Nanobody variants against a cupin domain-containing protein

Target, a cupin domain-containing protein: MRTKAHIIDFEKQTPIDRGTGVKTVPLAGKWIDSTSLTNGVTAFDPGAAIARHYHNCDESVTILEGEATCEVDGDVFTMKAFDTTFVPAGIPHRFWNDSNAPMKILWTYASVNVTRTFTETGETVAHLSSGDQAVVT

Starting nanobody: EVQLVESGGGLVQPGRSLTLSCAASGFTFSKTPMGWYRQAPGKQRELVAAIGQLATIYADSVKGRFTISRDNAKNSIYLQMNSLRPEDTALYYCAAFVNDGTPKTYWGQGTQVTVSS

This is the structural model for those sequences.
């Protein structure tokens, strides 16, 4: 059964504070009856990072603003606006803002039931759950 | 044009320390992410640590034991390796992740670290 199209007004969304200068705005996902994808925008203050991790599904990340640095399975890249990664399920990766200006990414997961496994601790959490913080303790 | 020259490798006993150095030239050093990789015989080259302008990252196997640093005045990066173990034995390479419109990784010749009793 198909429901209806959704228009998500980005400016009216309240960002989720992920800690240490990382804020996320979820956009499409299971909360609007998506069956196949989840996406959103994450903003990184200068110096901010998310701890190294992998997912249970494929991920695409496009830089929307600023300059990002990423590590994917040992390879390090710098990226500018509209540069895009594709990271298969299970592949460790990390994004961070190594610049003096704000950075934003559009991330898209090929699933509505997304997990994150932090490589340092081995802990697996549901995406955007209370345990899904930018820094692993 | 781009040159990376490693030094500081050697033979050491387990539990001891070494400091690796890499002198760089031919690119804008202060804005370029750099790293240390290692390759043991028969293994793939693996990232050990990387350093940018504001952040560092480490492989899980070395975190807490190794420290990467940079000195922009000397165009150099360093790897302080403490509590060395036999499994740290490898050829260690300096890398520069240059992006002047096309991303390219440059490598040094490597410096051997051997940890043996």
């Amino acid at each position: 059964m198909r429901t209806k199209a959704h228009i998500i007004d980005f400016e009216k969304q309240t960002p989720i504070d992920r800690g240490t200068g990382v804020k996320t705005v979820p956009l499409a996902g299971k909360w609007i009856d998506s069956t196949s994808l989840t996406n959103g925008v994450t903003a990184f203050d200068p110096g901010a990072a998310i701890a190294r991790h992998y997912h249970n599904c494929d991920e695409s990340v496009t830089i929307l603003e600023g300059e990002a640095t990423c590590e994917v399975d040992g390879d390090v890249f710098t990226m500018k606006a509209f540069d895009t990664t594709f990271v298969p399920a299970g592949i460790p990766h990390r994004f961070w803002n190594d610049s003096n200006a704000p950075m934003k990414i559009l991330w898209t997961y090929a699933s509505v039931n997304v997990t994150r496994t932090f490589t340092e601790t081995g802990e697996t959490v549901a995406h955007l759950s209370s345990g899904d913080q930018a820094v692993v303790t | 044009e781009v040159q990376l020259v490693e030094s500081g490798g050697g033979l050491v006993q387990p539990g001891r320390s070494l400091t690796l150095s890499c002198a760089a030239s031919g690119f804008t050093f202060s804005k370029t992410p750099m790293g240390w990789y290692r390759q043991a015989p028969g293994k793939q080259r693996e990232l050990v640590a990387a350093i940018g302008q504001l952040a560092t990252i480490y492989a899980d196997s070395v975190k807490g034991r190794f420290t990467i640093s940079r000195d922009n005045a000397k165009n150099s990066i360093y790897l302080q390796m403490n509590s060395l173990r036999p499994e740290d034995t490898a050829l260690y390479y300096c890398a520069a992740f240059v992006n002047d419109g096309t991303p390219k990784t440059y490598w040094g010749q490597g410096t051997q670290v051997t940890v043996s009793s």

The site spans several target strands and neighbouring loops. The binder's CDR2 loop lies against target Pro46, Gly47, Arg94, Trp96 and Asp98, while CDR1 and CDR3 meet the strand carrying target Val76 and Thr78. Framework residues reach target Glu71, Gly74, Thr119 and Glu120.

Numbering is sequential along each chain rather than by an antibody scheme, and every edit is in the binder. All structures and outcomes here come from prediction rather than measurement.

1. Q: Does the Gln53Arg variant retain, exceed or fall short of the starting design's predicted binding? A: It falls short. In CDR2, Gln53 hydrogen-bonds to target Asp98 through its own backbone and also bonds to that residue's backbone. Arginine may disturb this pairing in the starting design, but the variant cannot be placed reliably on the target.

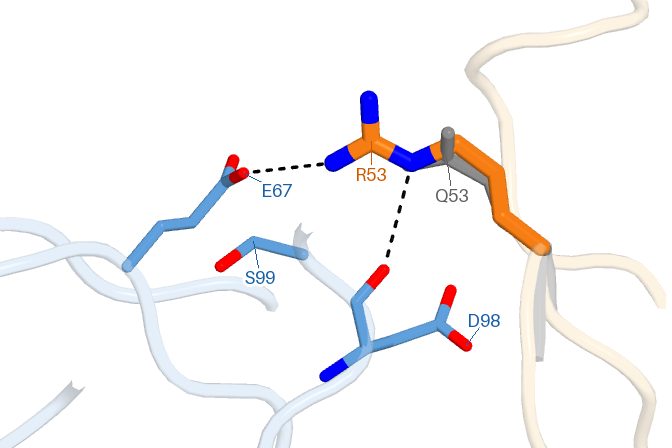
Gln53Arg beside target Glu67, Asp98 and Ser99, with the old side chain gray, the new one orange and target residues blue. Only one of the repeated predictions is pictured each time, with dashes for its possible hydrogen bonds; some don't hold up in repeat predictions, and the text doesn't count them.

2. Q: Is predicted binding diminished or enhanced in the Asn99Gly variant? A: Greatly diminished. Asn99, in CDR3, hydrogen-bonds to both the backbone and side chain of target Thr78. Glycine has no side-chain amide and loosens the loop, either of which could explain why no dependable complex emerges.

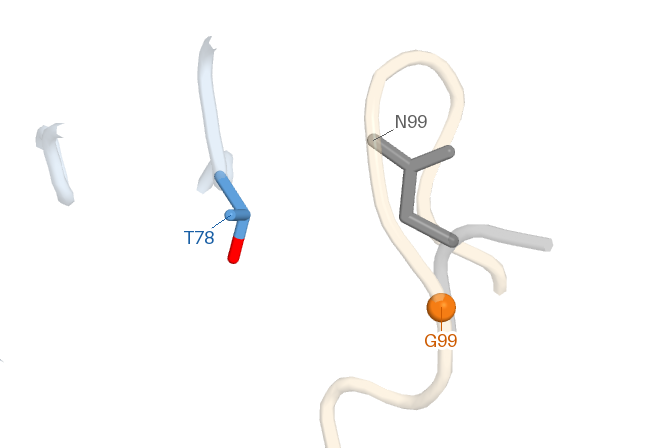
Asn99Gly beside target Thr78.

3. Q: Does Phe97Arg give the target a stronger or weaker partner than the running best? A: A much weaker one is predicted. Phe97, in CDR3, rests against target Val76. Arginine brings a charge to this nonpolar contact, probably a poor match, and the variant's placement is uncertain.

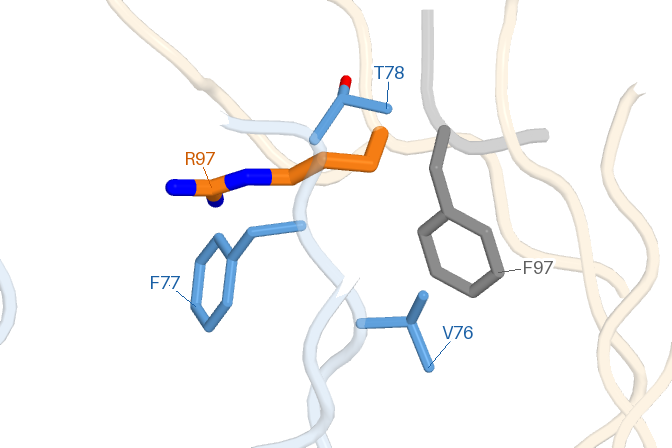
Phe97Arg beside target Val76, Phe77 and Thr78.

4. Q: Relative to the running best, would Gly52Arg be expected to raise or lower binding? A: Lower it sharply. Gly52 only grazes target Asp98, but it directly precedes the CDR2 residues whose backbone bonds to that aspartate. No reliable arrangement is found, so crowding by the long side chain remains an inference.

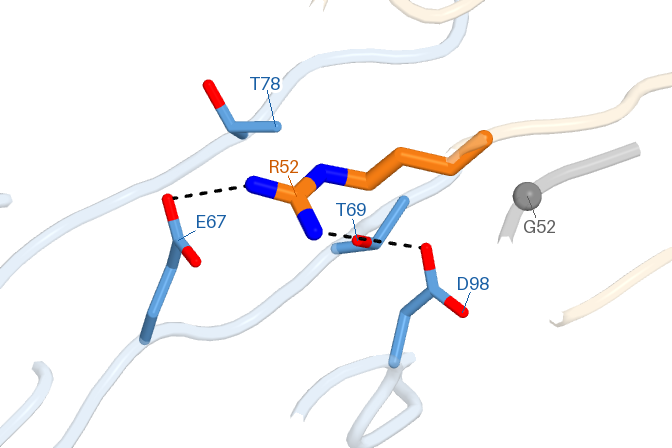
Gly52Arg beside target Glu67, Thr69, Thr78 and Asp98.

5. Q: What does Leu54Arg do to complex formation? A: It is predicted to disfavour it. Leu54, in CDR2, lies against target Pro46, Gly47 and Asp98, and its backbone bonds to the aspartate. Arginine's contacts are unresolved, but a nonpolar side chain plausibly covers this loop surface better.

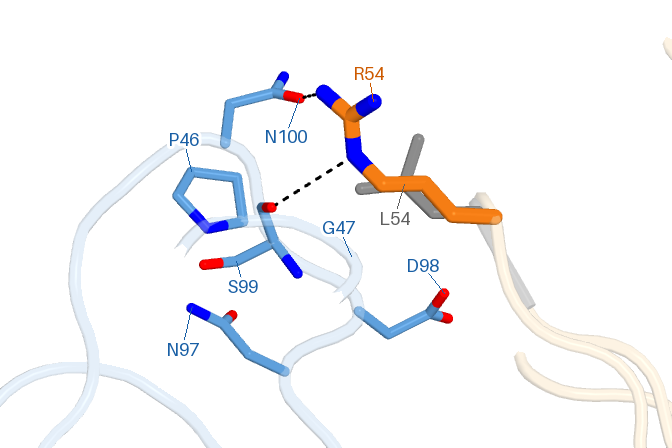
Leu54Arg beside target Pro46, Gly47 and Asn97 through Asn100.

6. Q: How would you characterise the binding outcome of Leu54Gly? A: Severely impaired predicted binding. Glycine removes the side chain that covers target Pro46 and Gly47, and no convincing complex results. It does more harm than arginine, suggesting that bulk or backbone restraint matters here.

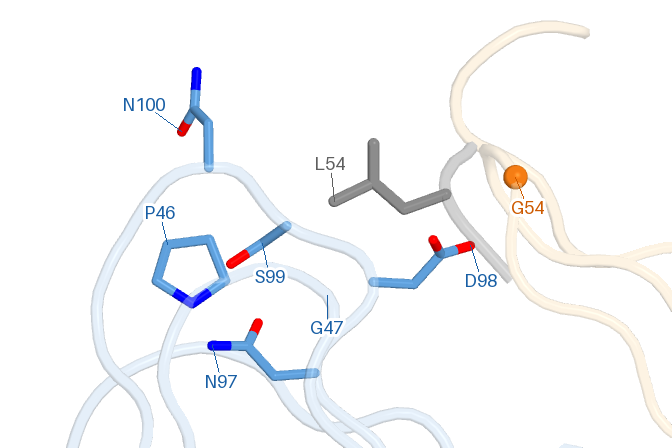
Leu54Gly beside target Pro46, Gly47 and Asn97 through Asn100.

7. Q: Does the Phe97Trp variant retain, exceed or fall short of the running best's predicted binding? A: It falls short. Tryptophan stays aromatic and costs less than arginine, yet the model cannot settle on a placement. Its larger ring may fit poorly where phenylalanine meets target Val76.

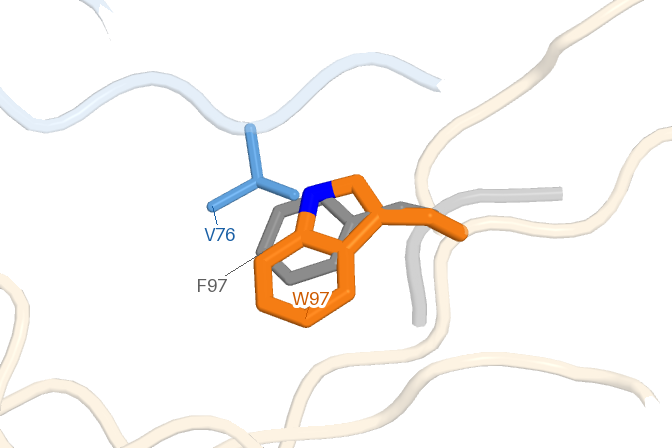
Phe97Trp beside target Val76.

8. Q: Is predicted binding diminished or enhanced in the Thr56Val variant? A: Neither; it is about the same. Both residues at this CDR2 position merely brush target Arg94, so the threonine hydroxyl seems to contribute little. The edit is not kept.

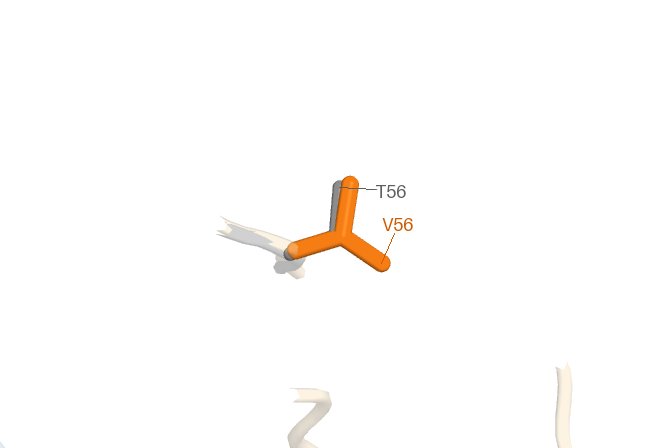
Thr56Val, with no target residue near enough to draw.

9. Q: Does Gly52Met give the target a stronger or weaker partner? A: A far weaker one is predicted. Like arginine, uncharged methionine leaves no trustworthy complex. The shared problem is probably limited room near target Asp98, or a backbone shape that needs glycine.

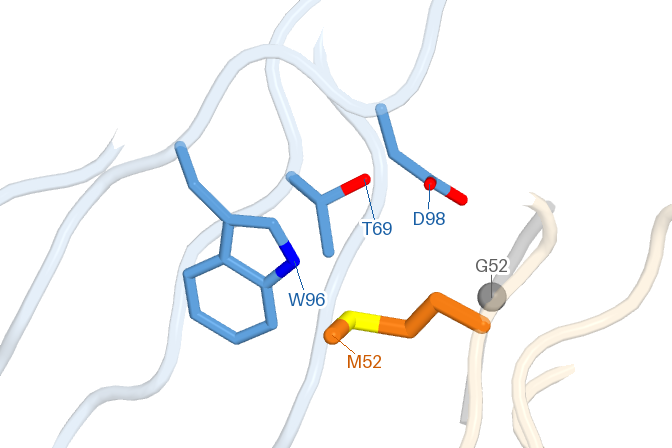
Gly52Met beside target Thr69, Trp96 and Asp98.

10. Q: Would Phe97Glu be expected to raise or lower binding? A: Lower it greatly. A carboxylate replaces the ring that meets target Val76, and its contacts cannot be assigned. Both charges fare badly here, pointing to a need for nonpolar packing.

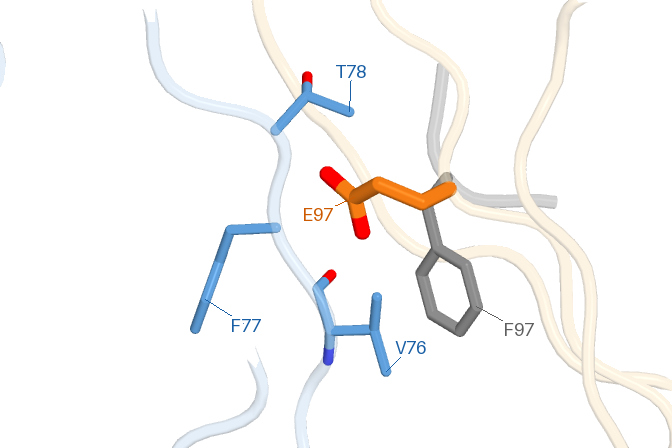
Phe97Glu beside target Val76, Phe77 and Thr78.

11. Q: What does Gln53Lys do to complex formation? A: It is predicted to disfavour it. Lysine gives up the amide that bonds to the backbone of target Asp98, and its own placement is unclear. Adding a positive charge near this acid is apparently not enough. The starting design remains the running best.

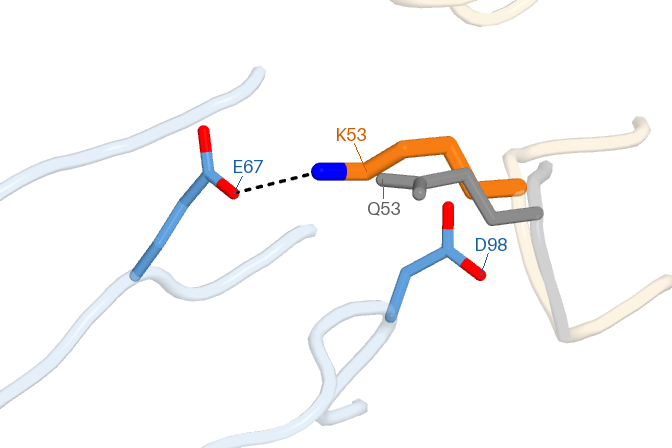
Gln53Lys beside target Glu67 and Asp98.

12. Q: How would you characterise the binding outcome of Val98Ile? A: Improved predicted binding, making this the running best. Neither residue at this CDR3 position touches the target consistently, and binder Gln53 loses its bond to the backbone of target Asp98. The contacts do not explain the gain.

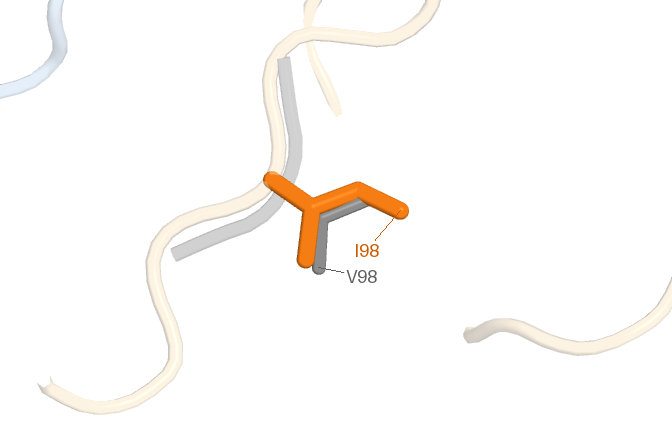
Val98Ile, with no target residue near enough to draw.

13. Q: Does adding Ala55Val retain, exceed or fall short of the running best's predicted binding? A: It far exceeds it. Valine keeps alanine's packing against target Trp96 and its backbone bond to target Asp98, and also reaches target Gly47. Nearby in CDR2, the backbone of binder Tyr58 gains a hydrogen bond to target Arg94, while binder Ile57 loses contact with target Glu71. The extra methyl groups probably fill spare room and help seat the loop. Ala55Val/Val98Ile becomes the running best.

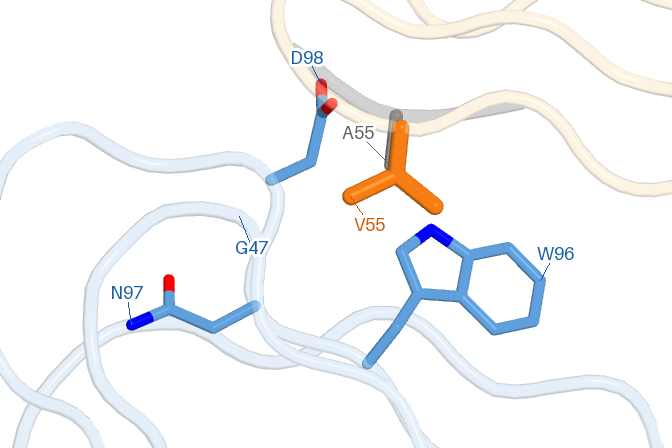
Ala55Val beside target Gly47, Trp96, Asn97 and Asp98.

14. Q: Is predicted binding diminished or enhanced in the Ile57Leu variant? A: Diminished. Leucine, like isoleucine, lies against target Arg94 and Trp96, but the backbone bond from binder Tyr58 to that arginine disappears. Isoleucine branches closer to the backbone, which may hold this stretch of CDR2 in register. Ile57 stays.

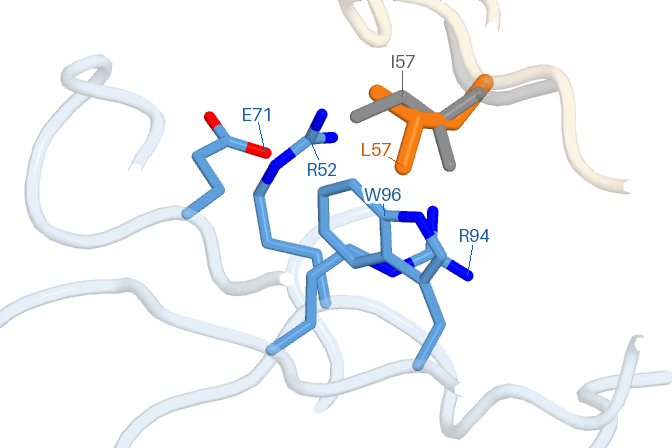
Ile57Leu beside target Arg52, Glu71, Arg94 and Trp96.

15. Q: Does Pro33Val give the target a stronger or weaker partner? A: A stronger one is predicted, and the edit joins the running best. In CDR1, proline rests on target Thr78, whereas valine lightly touches target Thr69, Val76, Thr78 and Asp98. Binder Asn99 also loses its bond to the side chain of target Thr78. Valine may suit this partly nonpolar patch, though such faint contacts do not clearly account for the gain.

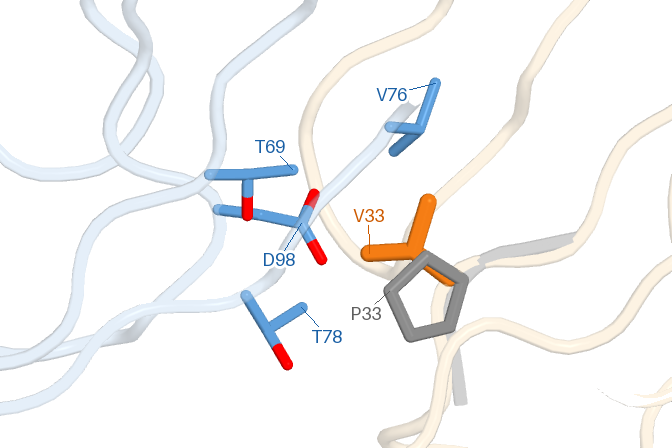
Pro33Val beside target Thr69, Val76, Thr78 and Asp98.

16. Q: Would Val33Asp be expected to raise or lower binding? A: Lower it sharply, so valine stays. No reliable complex is obtained. In valine's place, aspartate would sit near nonpolar target Val76 and acidic target Asp98, where loss of water and charge repulsion could both be costly.

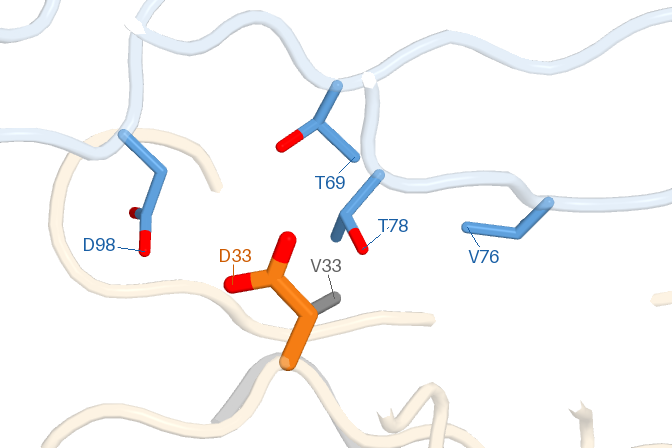
Val33Asp laid onto the earlier design's pose, beside target Thr69, Val76, Thr78 and Asp98.

17. Q: What does Gln53Arg do to complex formation in the present running best? A: It is predicted to leave it about unchanged, and is not kept. Gln53 by now has both hydrogen bonds to target Asp98 again, leans against it, and bonds to target Asn100. Arginine retains only the bond from its own backbone. Since the same edit hurts in trial 1, the intervening edits may together make the glutamine side chain dispensable.

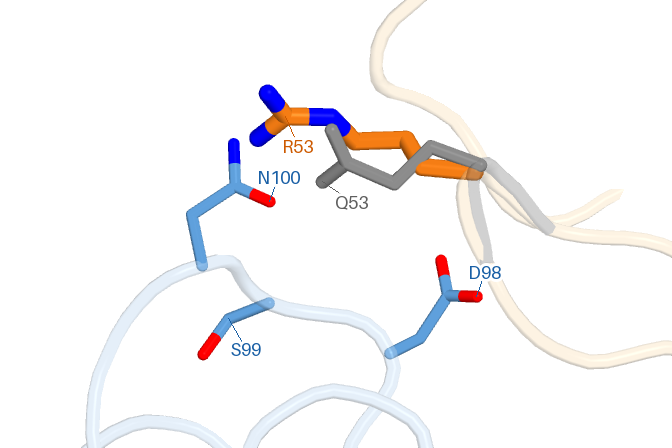
Gln53Arg beside target Asp98, Ser99 and Asn100.

The overall best is Pro33Val/Ala55Val/Val98Ile, with a confidently modelled interface and far better predicted binding than the start: EVQLVESGGGLVQPGRSLTLSCAASGFTFSKTVMGWYRQAPGKQRELVAAIGQLVTIYADSVKGRFTISRDNAKNSIYLQMNSLRPEDTALYYCAAFINDGTPKTYWGQGTQVTVSS

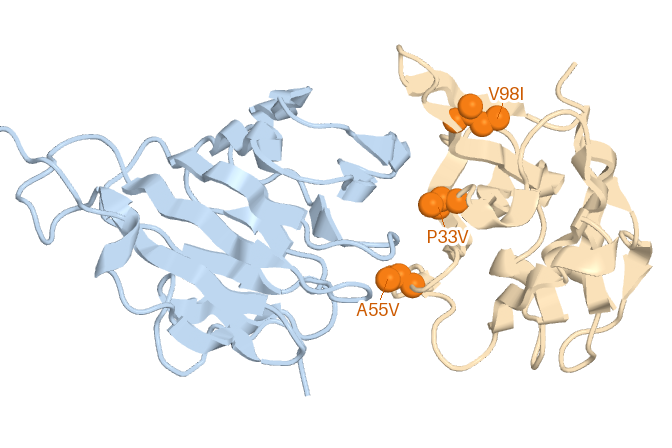
The whole final complex, with the target pale blue, the binder pale orange and side chains that differ from the start as orange spheres.

The predictions favour a binder whose CDR2 backbone hydrogen-bonds to target Asp98 from positions 53 to 55, and to target Arg94 from position 58. Closely fitting nonpolar side chains accompany these bonds: Leu54 on target Pro46 and Gly47, Val55 on target Gly47 and Trp96, and Ile57 on target Arg94 and Trp96. Glycine is preferred at binder position 52, and glutamine is the safest choice tried at 53.

In the other binder loops, they favour Phe97 against target Val76, the Asn99 amide at target Thr78, valine at 33 and, for unclear reasons, isoleucine at 98. Framework contacts, including Tyr37 with target Gly74 and the Lys63 salt bridge with target Glu120, are present but untested.

The binder changes they disfavour are long side chains at 52, glycine or arginine at 54, leucine at 57, charge or a larger ring at 97, glycine at 99 and aspartate at 33. No edit that adds positive charge near target Asp98 improves predicted binding.